Client: The target is an HTH arsR-type domain-containing protein from Ligilactobacillus: MMTVGSGLSSRQSKILNDFENELDVLTALADDKRQHLITLLCEHSREGLTVSEITRMMPITQPAVSHHLKILRKAGLVTYDKRGLESIYRLTLREPFERLEKNIHAMSVWIN

The starting antibody Fv is: VH: EVTLKESGPALVKPTQTLTLTCTFSGFSLSTSGMGDGWIRQPPGKALEWLANIKGIGGKRYNPSLKNRLTISKDTSKNQVVLTMTNMDPVDTATYYCARLWWGYFAVWGQGTMVTVSS VL: DIQMTQSPSSLSASVGDRVTITCLASEDIYSQLAWYQQKPGKAPKLLIYAASNLESGVPSRFSGSGSGTDYTLTISSLQPEDFATYYCQQQLRSPLTFGGGTKVEIK

Consultant: All structures and binding changes discussed here are computed predictions, not laboratory measurements.

Client: Numbering sequentially along each chain, the first step is H:G103Q/L:Q32F. How does it fare?

Consultant: H:Gly103 is in CDR-H3 and L:Gln32 in CDR-L1, and their contacts are unknown because the starting design has no reliable placement on the target. The pair ranks lower, so the start remains the current lead. Placement stays uncertain, and neither replacement can be blamed alone.

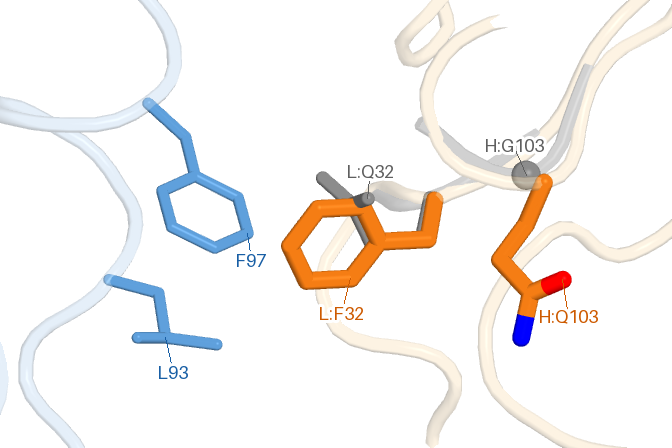
L:Q32F/H:G103Q is shown near target Leu93 and Phe97, with the old binder laid onto the new pose, old side chains gray, new ones orange and target residues blue. In every panel, a dashed line is a polar contact in that particular model; some don't hold up in repeat predictions, and the text doesn't count them.

Client: What about L:Y30F?

Consultant: L:Tyr30, in CDR-L1, has no dependable contacts either. The replacement is predicted to be tolerated, ranking about level, and is not kept. The pose is still unsettled, but phenylalanine retains the ring, which suggests the hydroxyl matters little in this design.

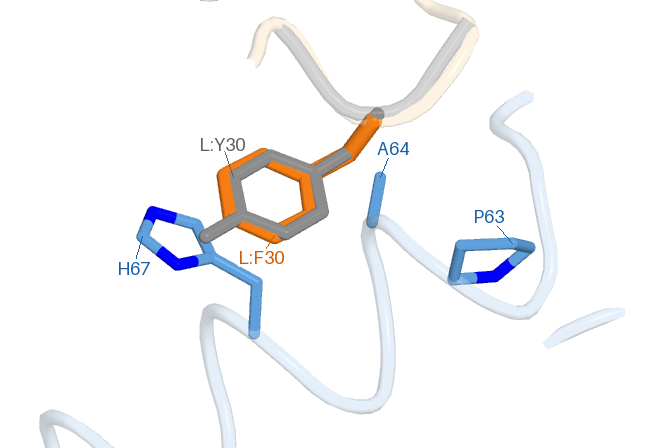
L:Y30F is shown with target Pro63, Ala64 and His67.

Client: And H:K54Y/H:Y104F?

Consultant: H:Lys54 in CDR-H2 and H:Tyr104 in CDR-H3 have no assignable partners. This step comes out behind in the prediction. It removes a positive charge at one site and a hydroxyl at the other, but without a trustworthy pose the cause is open.

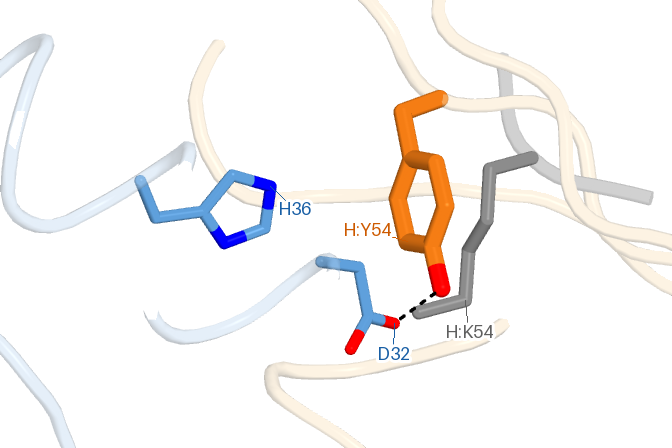
H:K54Y is shown with target Asp32 and His36.

Client: What does L:Y30E do?

Consultant: It trades the ring of L:Tyr30, whose partners are uncertain, for a flexible acid. That is predicted to be harmful. No clear contacts emerge, though the contrast with phenylalanine suggests that losing the ring or adding charge has a cost.

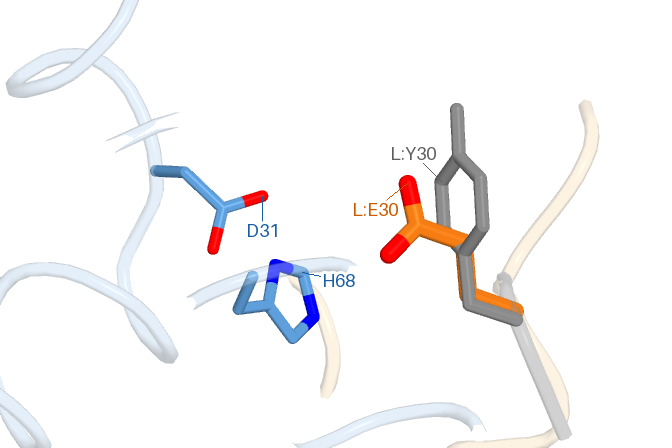
L:Y30E appears with target Asp31 and His68, the old binder laid onto the new pose.

Client: How about H:W102K/L:R93T?

Consultant: Neither H:Trp102 in CDR-H3 nor L:Arg93 in CDR-L3 can be located against the target with confidence. The variant ranks lower, and its placement is also doubtful. Exchanging a broad aromatic surface for a charged chain may hurt, but the arginine's loss could matter too.

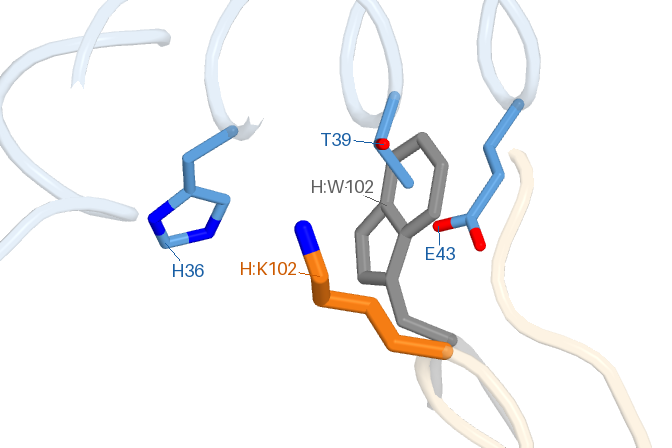
H:W102K appears with target His36, Thr39 and Glu43, the old binder laid onto the new pose.

Client: And H:W102Q/L:Y30S?

Consultant: H:Trp102 and L:Tyr30, both without defined contacts, become smaller polar residues. Together they are predicted to diminish binding. There is no dependable pose to inspect, so lost aromatic packing is only a plausible reason.

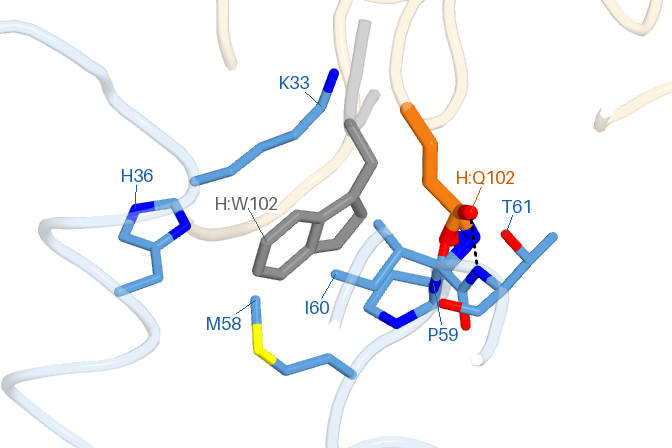
H:W102Q is shown with target Lys33, His36, Met58, Pro59, Ile60 and Thr61.

Client: What happens with L:Y30D/L:L92S?

Consultant: The partners of L:Tyr30 and of L:Leu92, in CDR-L3, are unresolved in the current lead. The pair is predicted to be damaging. Both replacements shed nonpolar surface that could be buried on binding, though no reliable contacts support that explanation.

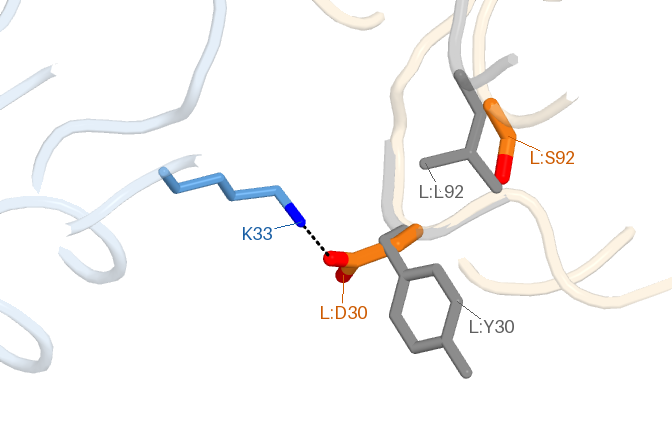
L:Y30D/L:L92S appears with target Lys33, the old binder laid onto the new pose.

Client: And L:Y30D by itself?

Consultant: Only the tyrosine changes, from the same uncertain position, to a short acid. This also ranks lower, again without a settled pose. Aspartate is therefore unfavorable even with L:Leu92 intact, echoing glutamate.

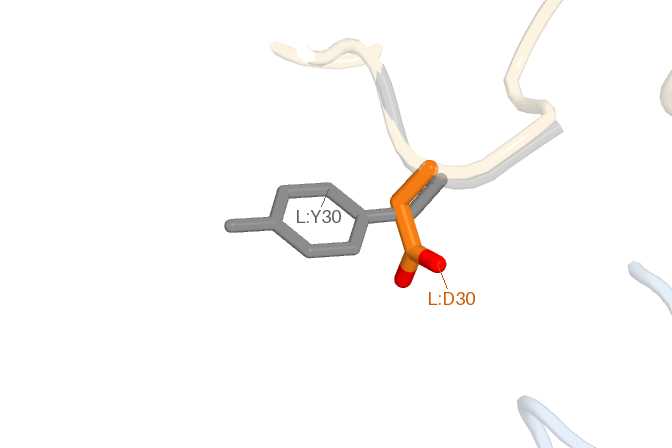
L:Y30D appears with the old binder laid onto the new pose and no target residue close enough to draw.

Client: How does L:Y30N/L:S31H fare?

Consultant: L:Tyr30 and its CDR-L1 neighbor L:Ser31 have no established contacts. The step comes out behind in the prediction, leaving the start as the current lead. Its pose is unclear too. Asparagine is neutral, which points toward ring loss as the problem, but the histidine may contribute.

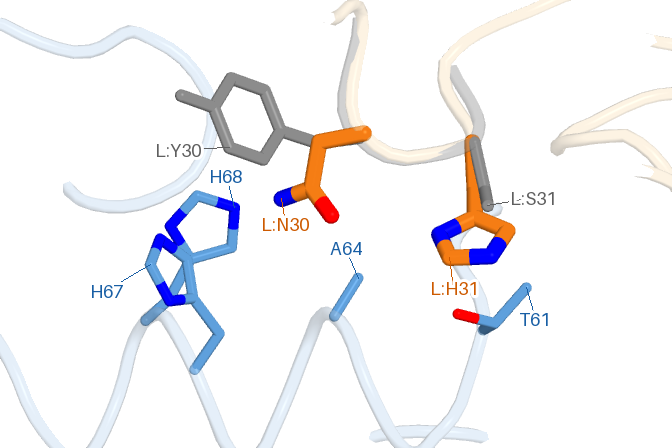
L:Y30N/L:S31H appears with target Thr61, Ala64, His67 and His68, the old binder laid onto the new pose.

Client: What about L:S31L/L:Q32E?

Consultant: L:Ser31 and L:Gln32 likewise have no established contacts. This pair is predicted to boost binding greatly and becomes the current lead, now with a credible pose. L:Leu31 rests against target Thr61 and Pro63. L:Glu32 forms a salt bridge with target Lys33, lies against Ile60 and Ala64, and hydrogen-bonds to Thr61, including its backbone.

Glutamate has roughly glutamine's shape but adds a charge that complements lysine, while leucine offers nonpolar surface to the proline ring. Either or both could explain the gain.

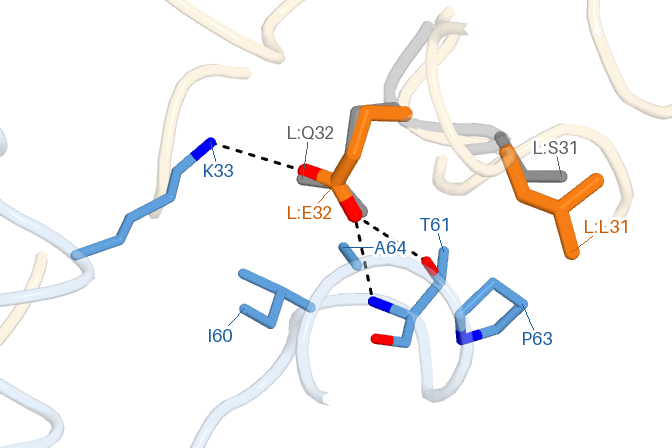
L:S31L/L:Q32E is shown with target Lys33, Ile60, Thr61, Pro63 and Ala64.

Client: On that design, what does L:Q91Y do?

Consultant: L:Gln91, in CDR-L3, makes a backbone hydrogen bond to target Lys33. The replacement is predicted to be helpful and is carried forward. L:Tyr91 keeps that bond, and H:Trp102 gains a backbone hydrogen bond to the same lysine. The ring has no evident target contact, so it may act by adjusting the neighboring loops.

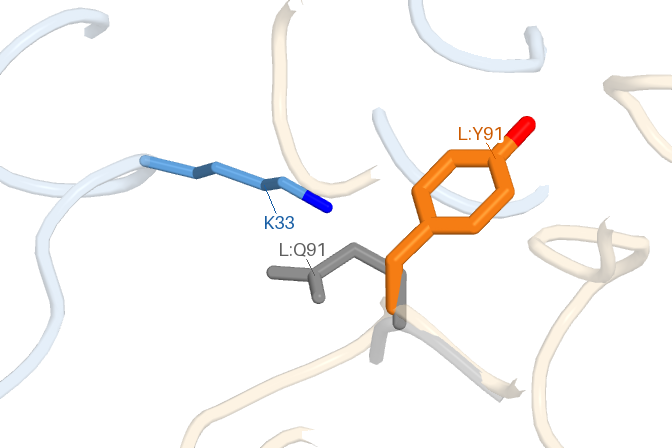
L:Q91Y is shown with target Lys33.

Client: And L:E32S?

Consultant: In the current lead, L:Glu32 pairs with target Lys33, hydrogen-bonds to the Thr61 backbone and sits against Thr61 and Ala64. Serine ranks far lower and is not kept. It only grazes Thr61 and Ala64. The salt bridge from H:Arg60 to target Asp32 also disappears, as does the bond from H:Trp102 to Lys33. Serine probably lacks the reach and charge to anchor this region.

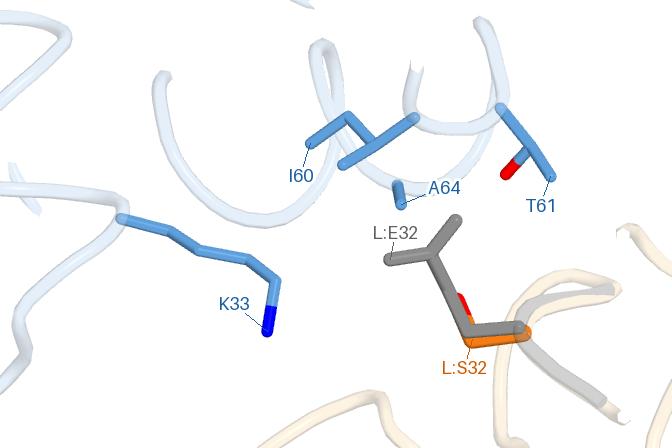
L:E32S is shown with target Lys33, Ile60, Thr61 and Ala64.

Client: How about L:Y30Q?

Consultant: L:Tyr30 now lies against target Pro63, Ala64 and His67, all helical, with a hydrogen bond to His67 and a backbone hydrogen bond to Thr61. The replacement is predicted to be severely damaging, so tyrosine stays. The variant can no longer be placed reliably. Glutamine can hydrogen-bond but has no ring to cover this surface, a likely cause given that phenylalanine is tolerated in the starting design.

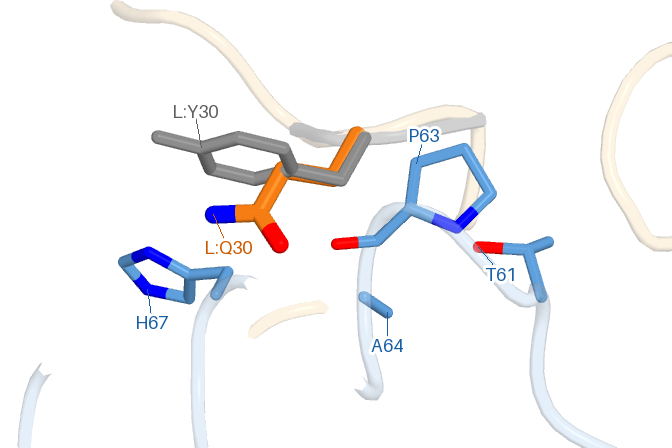
L:Y30Q appears with target Thr61, Pro63, Ala64 and His67, the variant laid onto the earlier design's pose.

Client: What happens with H:D36V?

Consultant: H:Asp36, in CDR-H1, makes no consistent contact with the target. Valine comes out ahead in the prediction and joins the current lead. It has no consistent contact either, and H:Trp102 loses its backbone bond to target Lys33, so that bond appears dispensable. The contacts do not explain the gain; valine may simply fit better within the antibody.

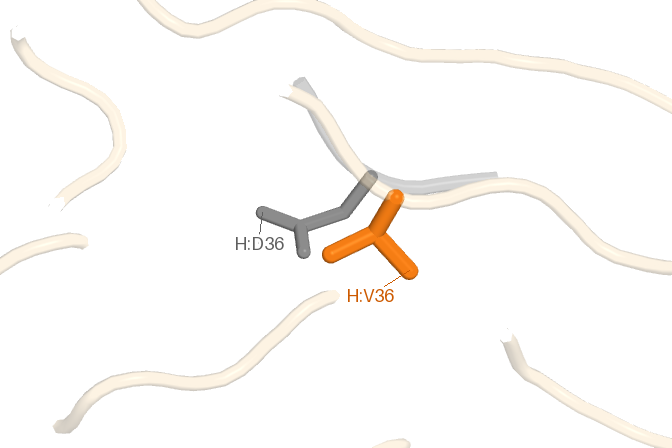
H:D36V is shown with no target residue close enough to draw.

Client: And L:E32R/L:A50T?

Consultant: L:Glu32 holds its salt bridge to target Lys33 and its bond to the Thr61 backbone, nestling among Ile60, Thr61 and Ala64. L:Ala50, in CDR-L2, just brushes Thr61. The pair ranks far lower and is dropped. The pose becomes unreliable, plausibly because arginine brings a positive charge toward the lysine, although the threonine's share cannot be separated.

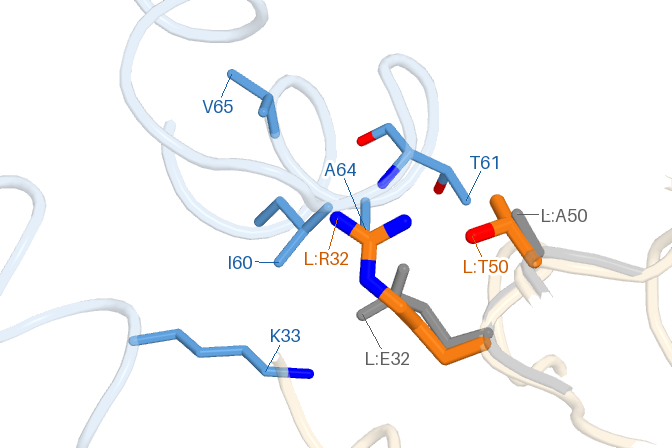
L:E32R/L:A50T appears with target Lys33, Ile60, Thr61, Ala64 and Val65, the variant laid onto the earlier design's pose.

Client: Which design ranks highest overall?

Consultant: The one carrying H:D36V/L:S31L/L:Q32E/L:Q91Y. It ranks far above the start, with moderate confidence in its predicted interface: VH: EVTLKESGPALVKPTQTLTLTCTFSGFSLSTSGMGVGWIRQPPGKALEWLANIKGIGGKRYNPSLKNRLTISKDTSKNQVVLTMTNMDPVDTATYYCARLWWGYFAVWGQGTMVTVSS VL: DIQMTQSPSSLSASVGDRVTITCLASEDIYLELAWYQQKPGKAPKLLIYAASNLESGVPSRFSGSGSGTDYTLTISSLQPEDFATYYCQQYLRSPLTFGGGTKVEIK

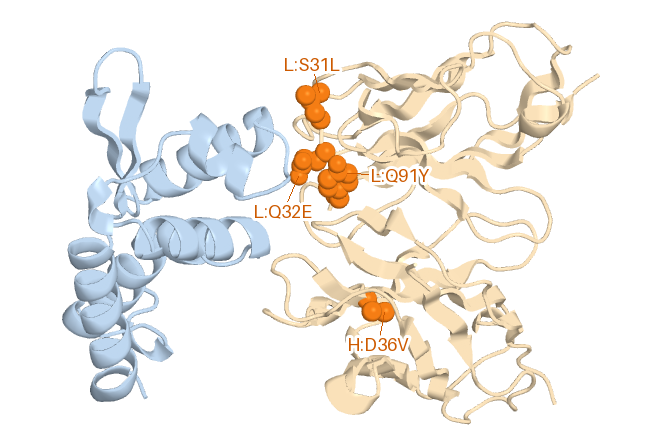
The whole final complex shows the target in pale blue, the binder in pale orange and side chains that differ from the start as orange spheres.

Client: So what does this target want from a binder?

Consultant: The clearest preferences lie in CDR-L1. The predictions favor an acid with the reach of L:Glu32 to meet target Lys33 and the Thr61 backbone, and an aromatic ring like that of L:Tyr30 against Pro63, Ala64 and His67. Nonpolar L:Leu31 covers Thr61 and Pro63, though its own contribution is never isolated. L:Tyr91 and H:Val36 are also favored, perhaps indirectly.

Elsewhere in the modelled interface, positively charged H:Lys54 and H:Arg60 pair with target Asp32. H:Trp102 spreads over target His36 and the loop residues Met58, Pro59 and Ile60, while H:Trp101 meets Pro59 and L:Leu92 meets His67.

The predictions argue against acidic or other nonaromatic polar replacements for L:Tyr30, and against shortening L:Glu32 to serine. Less certainly, since the evidence comes from paired replacements, they also disfavor reversing that glutamate's charge, removing the charge of H:Lys54 or giving up the ring of H:Trp102.